The target, a YHS domain-containing (seleno)protein from an unclassified Mesorhizobium: MLAAPGLARATDLINQSSDGIAIRGYDTVAYFTDAKAVKGSEEFSYTWLGATWHFASAKHRDLFASDPVKYAPQYGGYCSDAMVDGFTANANPEAWRIVEGKLYLNTSQAALLEWELNTAEEIERADFQWGVIKANLTH

The starting binder, a 116-residue nanobody: EVQLVESGGGLVQAGGSLRLFCAASGFTVSKYAMAWLRQAPGKRREWVALIGRTDKERYADSVKDRFTISRDNAKNTVSLQMNSLKPEDTAIYFCARKIDIWELLWGQGTQVTVSS

Co-folded model of the target and the binder:
């Protein structure tokens, strides 16, 4: 079995369940098109970055497949607030926000609201923390 | 084209001070958040300090009140003033900028060694 170059395996790059389903099976395109958290279906799926992504329609799956970076959550779908301190924590797909065209998830509505009070500042810090996590996963 | 070059590292006794410099080329430092990272022997890289696009400064708890990050837009540099150095601060120090959602850019680093 061939492994992709540069892959390190302590933490999954994408927040996924034990059976490999990204973001608890939520359709990440729907956040952008419908401004709603929508559960996807295994009928409409796409494999990207070692995870299976589910969508509510073939249209949403095809949009994701054409530009996964646009529609995927930041920080692999781990909690944005925890990422400020460099931790990978599971996120609640219902606790979401789009900021400057990018999707962010949090562990709860309360965490999301607190994170929003300092969004620009916390995003800058979380971006560097995520970059460090990724660098430590690869050599 | 886009490049970061760190300098100013060296050997210093505990309690001493050093100032690190990061020269940027191929981009304007004032338009980006800039950070210092460090990696101690046998340890993971860790974030140390950040200066945001609005010049707000943030620090890891382990260096707060001892280190100061600053930016000189005229010289296109970022610096890290390190005071009250401890042996635990021994590391290679890297200046960093984000290049996309998946990658950081950093230089070759500069070694700081703090003797007890």

The site centres on a target helix, where charged E121, E124, R125 and D127 adjoin a nonpolar patch of F128, G131 and V132. Numbering is sequential along each chain and follows no antibody scheme.

All structures and binding effects here are computed estimates, not measurements. Each trial makes swaps in the best binder so far, called the reference.

Q: Binder L50 rests against target E124, R125 and F128, while binder R58 touches E121 and salt-bridges E124. Is L50F with R58T predicted to bind more strongly, more weakly or about the same?

A: About the same, so the reference stays. F50 keeps leucine's partners, and T58 moves to target R125. The lost salt bridge seems dispensable here.

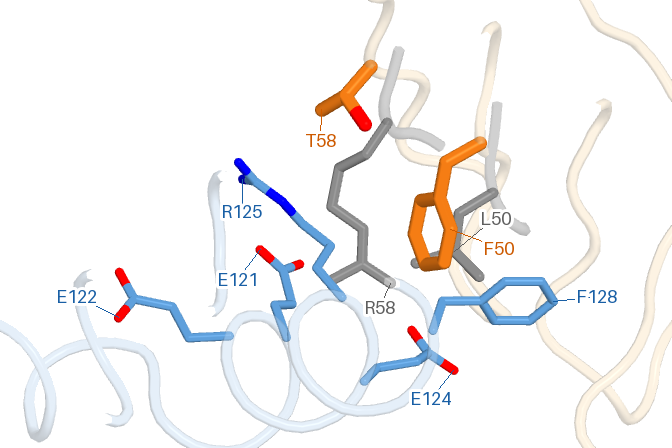
L50F and R58T near target E124, R125 and F128, with old side chains gray, new ones orange and target residues blue. In every panel, a dashed line is a polar contact in that particular model; the text counts only contacts that most of the models share.

Q: Binder G52 grazes target E124, binder W102 meets target W48, L49 and K134, and binder L104 covers F128 and G131. Do G52Y, W102F and L104T strengthen predicted binding?

A: No, it is predicted to get far weaker. No reliable bound arrangement emerges, leaving the cause unclear.

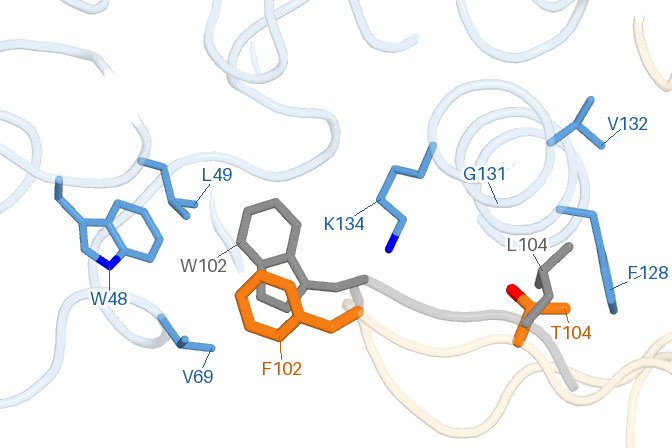
W102F and L104T near target W48, L49, F128 and K134.

Q: Binder A96 brushes target F128, and binder L104 lies on F128 and G131. Would A96P with L104D hurt binding?

A: Yes, it is predicted to hurt. The binder cannot be placed with confidence. A charge against the nonpolar patch may be costly, or proline may distort the base of CDR3.

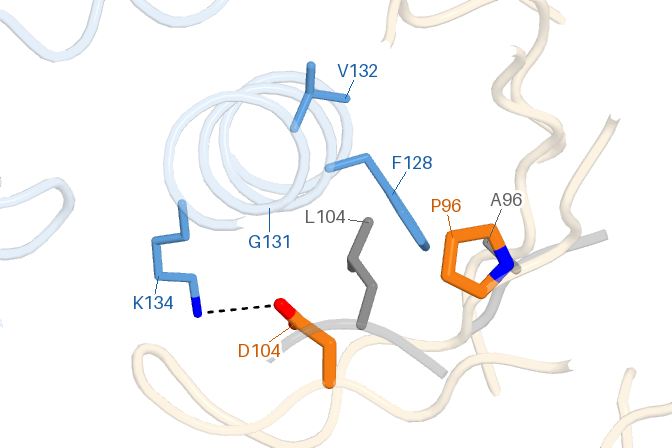
A96P and L104D near target F128, G131 and V132.

Q: Binder R58 pairs with target E124, binder R97 grazes F128, and binder K98 pairs with D127 close to the target's like-charged K102. Are R58N, R97M and K98Q favourable or unfavourable?

A: Unfavourable, by prediction. There is no dependable structure to inspect, though removing both salt bridges may contribute.

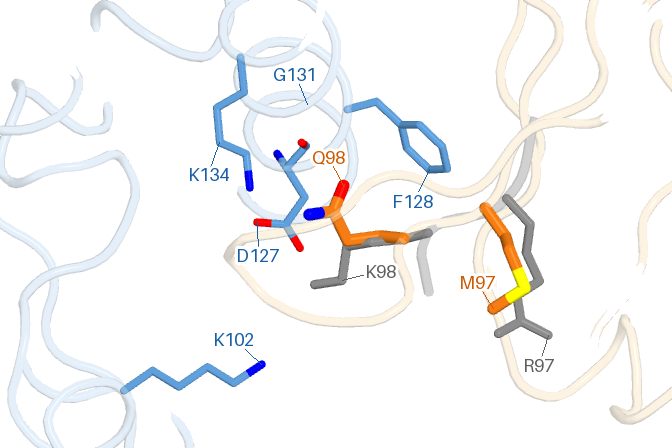
R97M and K98Q near target K102, D127 and F128.

Q: Binder A33 touches target E124 and F128, binder G52 skims E124, and binder K98 pairs with D127. Does the A33L, G52L, K98G variant bind more tightly or more loosely?

A: More tightly, as modelled, and it becomes the reference. The binder shifts: L33 keeps alanine's partners, L52 reaches target E121 and R125, and G98 only grazes F128. Added packing and relief from repulsion by target K102 may outweigh the lost salt bridge.

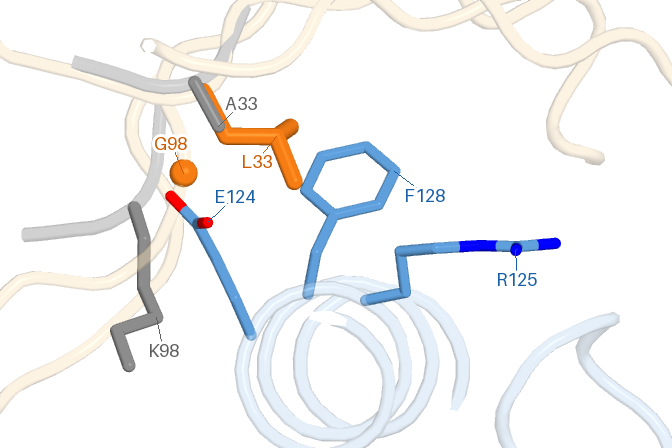
A33L and K98G near target E124, R125 and F128, with the old binder overlaid on the new pose.

Q: Binder R58 now salt-bridges target E121 beside R125, and binder L104 covers F128, G131 and V132. Where does R58S with L104Y belong: stronger, weaker or no change?

A: Far weaker, in the prediction. S58 hydrogen-bonds to target R125, but Y104 hardly reaches G131, and binder W106 leaves target A135. Tyrosine may be too bulky for this patch, though the lost salt bridge could also matter.

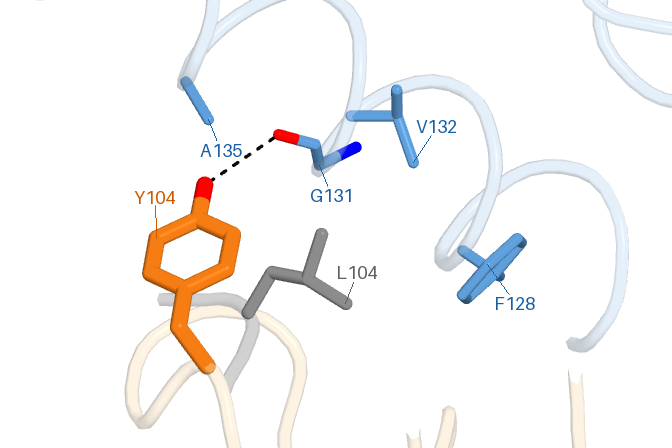
L104Y near target F128, G131, V132 and A135.

Q: Binder L50 touches target R125, while binder R53 and R58 pair with E124 and E121 respectively. Do L50W, R53H and R58G strengthen the hold?

A: No, computed binding gets much weaker, with no trustworthy placement. Removing both arginines from these acidic partners is a plausible cause, as is crowding by tryptophan.

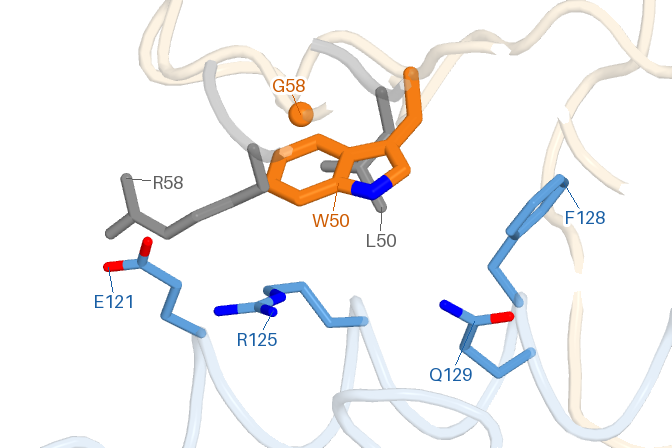
L50W and R58G near target E121, R125, F128 and Q129.

Q: Binder I101 and W102 have no lasting contacts in this reference, while L104 covers target F128, G131 and V132. Would I101D, W102Q and L104V hurt binding?

A: No, they are predicted to help, and all carry forward. Q102 hydrogen-bonds to target Q74 and D127, nestles against Y75, D127 and W130, and makes a backbone hydrogen bond with K134. Binder V104 keeps the patch, and D101 grazes target K134. Glutamine's polar network is a likely contributor, though no swap is isolated.

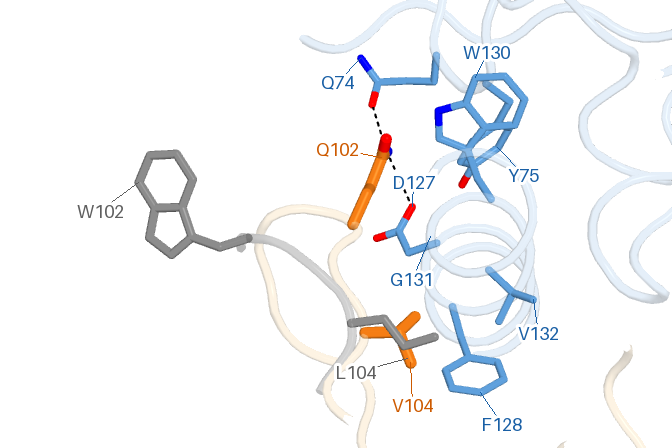
W102Q and L104V near target Q74, Y75, D127 and F128, with the old binder overlaid on the new pose.

Q: Neither T54 nor D100 of the binder touches the target consistently. Is T54S with D100K favourable or unfavourable?

A: Neither; the prediction looks neutral, and the reference stays. Both positions remain without steady partners. Binder L52 and R53 gain contacts with target E124, while binder L33 loses R125.

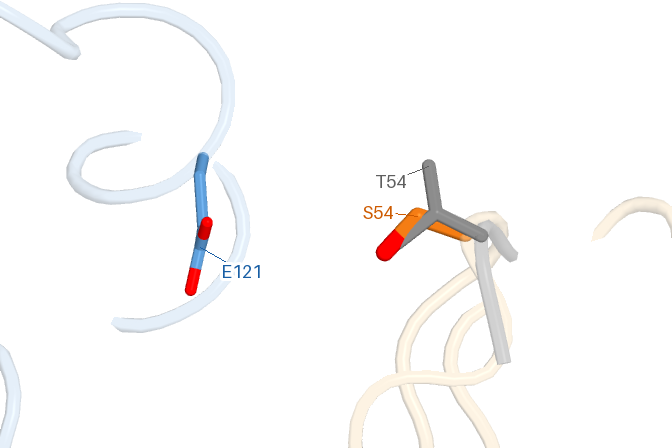
T54S near target E121.

Q: Binder I99, like T54, lacks a steady partner. Does T54S with I99D bind more tightly or more loosely than the reference?

A: More tightly, by prediction, making this the new reference. D99 merely brushes target D127, and the other contact changes match the previous trial's, so contacts do not explain the gain. Either I99D helps or D100K masked a benefit of T54S.

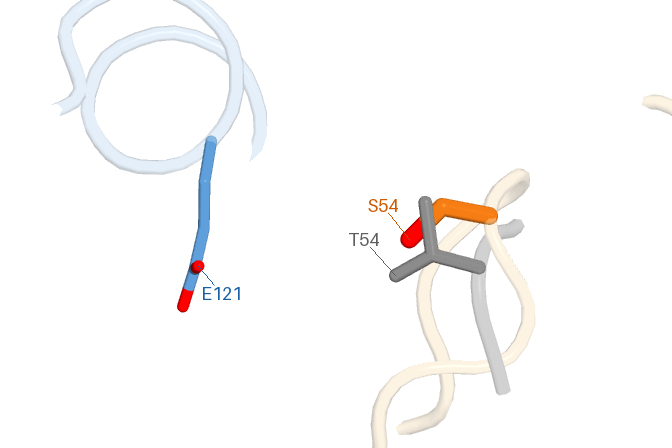
T54S beside target E121.

Q: Binder L52 lies against target E121, E124 and R125, binder K56 salt-bridges E121, and binder D100 sits near like-charged D127. Do L52T, K56S and D100E count as stronger, weaker or no change?

A: No real change is predicted, and the reference stays. T52 keeps the same partners, S56 hydrogen-bonds to target E121, and E100 skims D127. The hydrogen bond may partly replace the salt bridge.

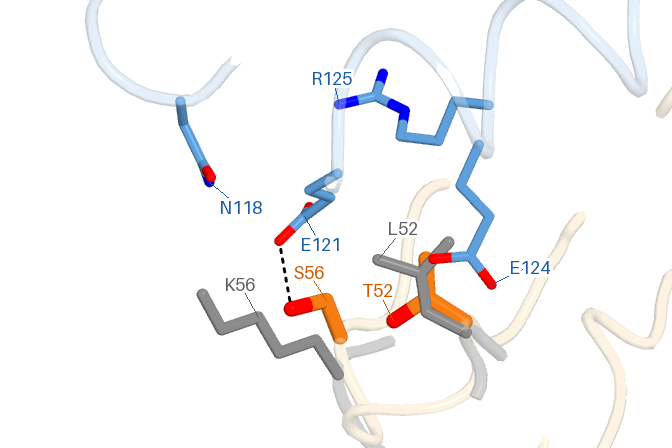
L52T and K56S near target E121, E124 and R125.

Q: Binder L50 grazes target R125 and Q129, binder L52 spans E121, E124 and R125, and binder D99 brushes D127. Do L50I, L52R and D99N strengthen binding?

A: No, predicted binding falls sharply. I50 meets target F128 and R52 adds a salt bridge to E121, while N99 has no steady partner. These contacts do not account for the drop.

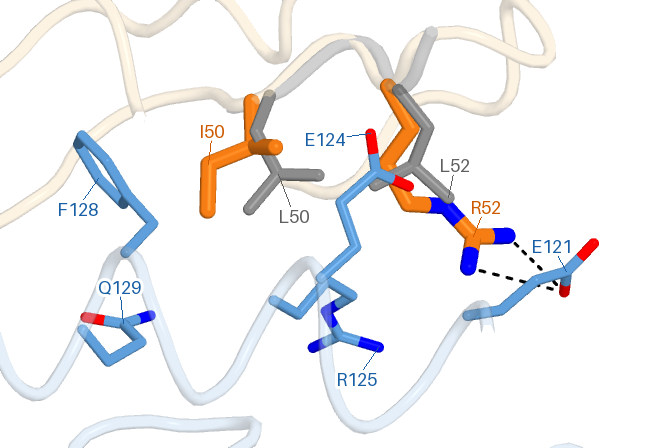
L50I and L52R near target E121, E124, R125 and F128.

Q: Binder D101 just reaches target K134, and binder V104 covers F128, G131 and V132. Would D101E with V104A hurt?

A: No real effect is expected, and the reference stays. Both positions keep their contacts, suggesting that a small nonpolar side chain suffices at 104.

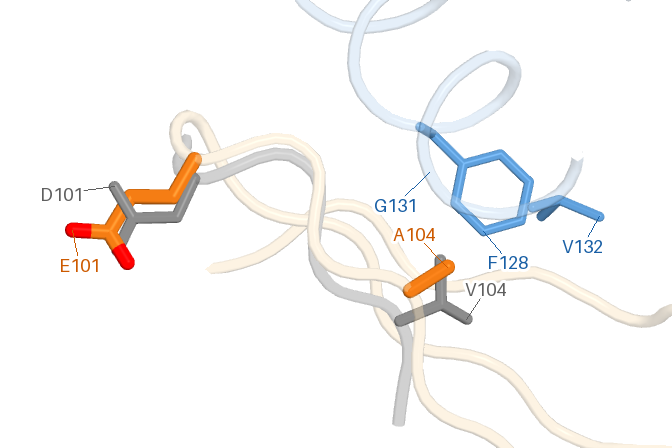
D101E and V104A with target F128, G131 and V132.

Q: Binder L52 spans target E121, E124 and R125, binder D100 neighbours D127, and binder Q102 hydrogen-bonds to target Q74 and D127. Are L52Y, D100K and Q102N favourable or unfavourable?

A: Strongly unfavourable, as computed. N102 holds target D127 and W130 but loses Q74 and Y75, and binder K100 grazes target K102 and D127. Binder Y52 keeps its partners, while R58 loses its bridge to target E121. Asparagine may be too short, and tyrosine may disturb CDR2.

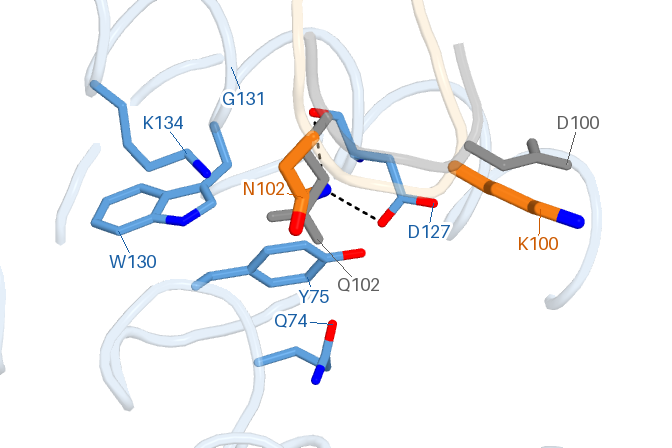
Q102N and D100K near target Q74, Y75, D127 and W130.

Q: Binder R53 salt-bridges target E124, while binder G98 and D101 lightly touch F128 and K134 respectively. Does the R53Y, G98S, D101N variant bind more tightly or more loosely?

A: More loosely, the prediction says. Y53 keeps the packing and backbone hydrogen bond with target E124 but cannot pair charges, which may explain the loss. Binder S98 settles on target F128 as A96 leaves it, and N101 still skims K134.

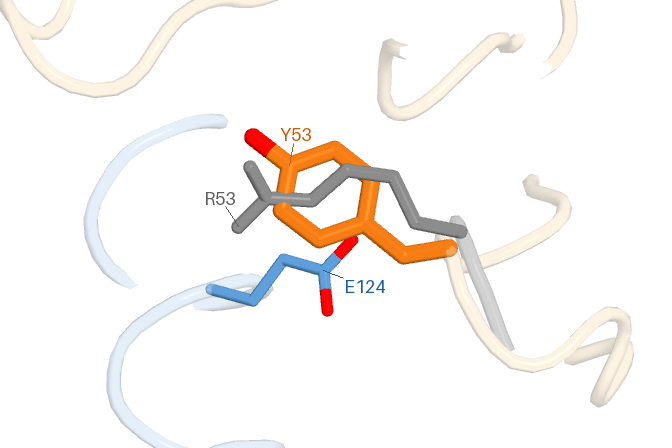
R53Y near target E124.

Q: Binder L33 touches target E124 and F128, and binder L52 spans E121, E124 and R125. Is L33P with L52V stronger, weaker or unchanged?

A: Essentially unchanged in predicted binding, so the reference stays. Both new residues touch only target E124, and binder R58 loses its salt bridge. New contacts may compensate: binder L50 meets target R125 and F128, and binder S54 hydrogen-bonds to E121.

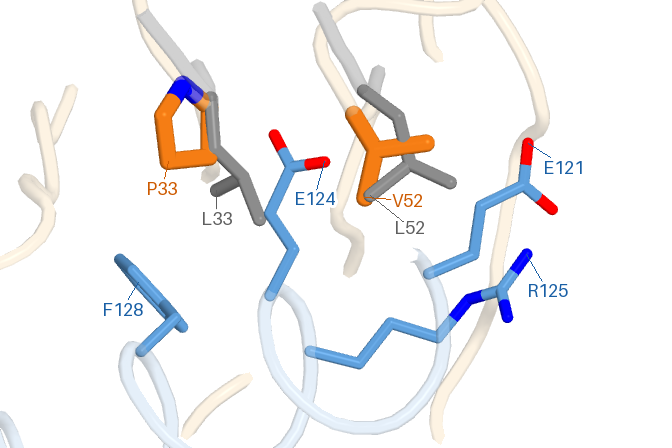
L33P and L52V near target E121, E124, R125 and F128.

The best design comes from the tenth trial and carries A33L, G52L, T54S, K98G, I99D, I101D, W102Q and L104V. It is predicted to bind far better than the start, with a confidently modelled interface.

Its sequence: EVQLVESGGGLVQAGGSLRLFCAASGFTVSKYLMAWLRQAPGKRREWVALILRSDKERYADSVKDRFTISRDNAKNTVSLQMNSLKPEDTAIYFCARGDDDQEVLWGQGTQVTVSS

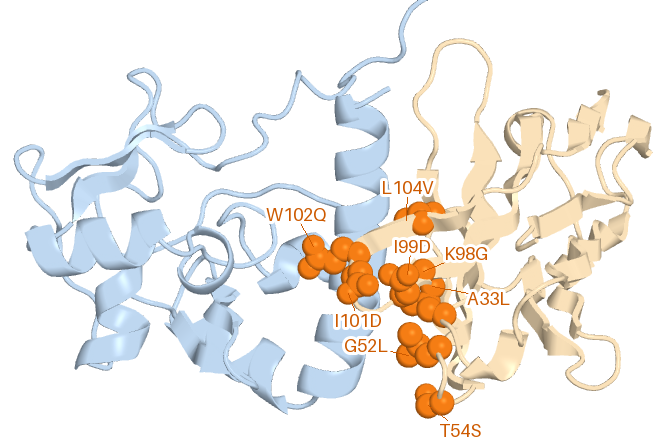
The whole final complex, with the target pale blue, the binder pale orange and side chains that differ from the start as orange spheres.

The predictions favour nonpolar cover for the target's F128, G131 and V132 patch, supplied by binder L33, A35, L37, A96, V104 and W106. Leucine, valine and alanine all suit position 104. For the acidic target residues E121 and E124, they favour positive partners at binder 53, 56 and 58, although the charge at 56 or 58 can be spared in some combinations. Binder 52 suits a moderate, uncharged side chain such as leucine, threonine or valine. Glutamine at 102 has the reach to link target Q74 and D127, and the best design accompanies it with glycine at 98 and aspartate at 99.

The predictions argue against tyrosine or arginine at binder 52, loss of arginine at 53, asparagine at 102, and threonine, aspartate or tyrosine at 104. Each of these comes alongside other swaps, so its individual cost remains an inference.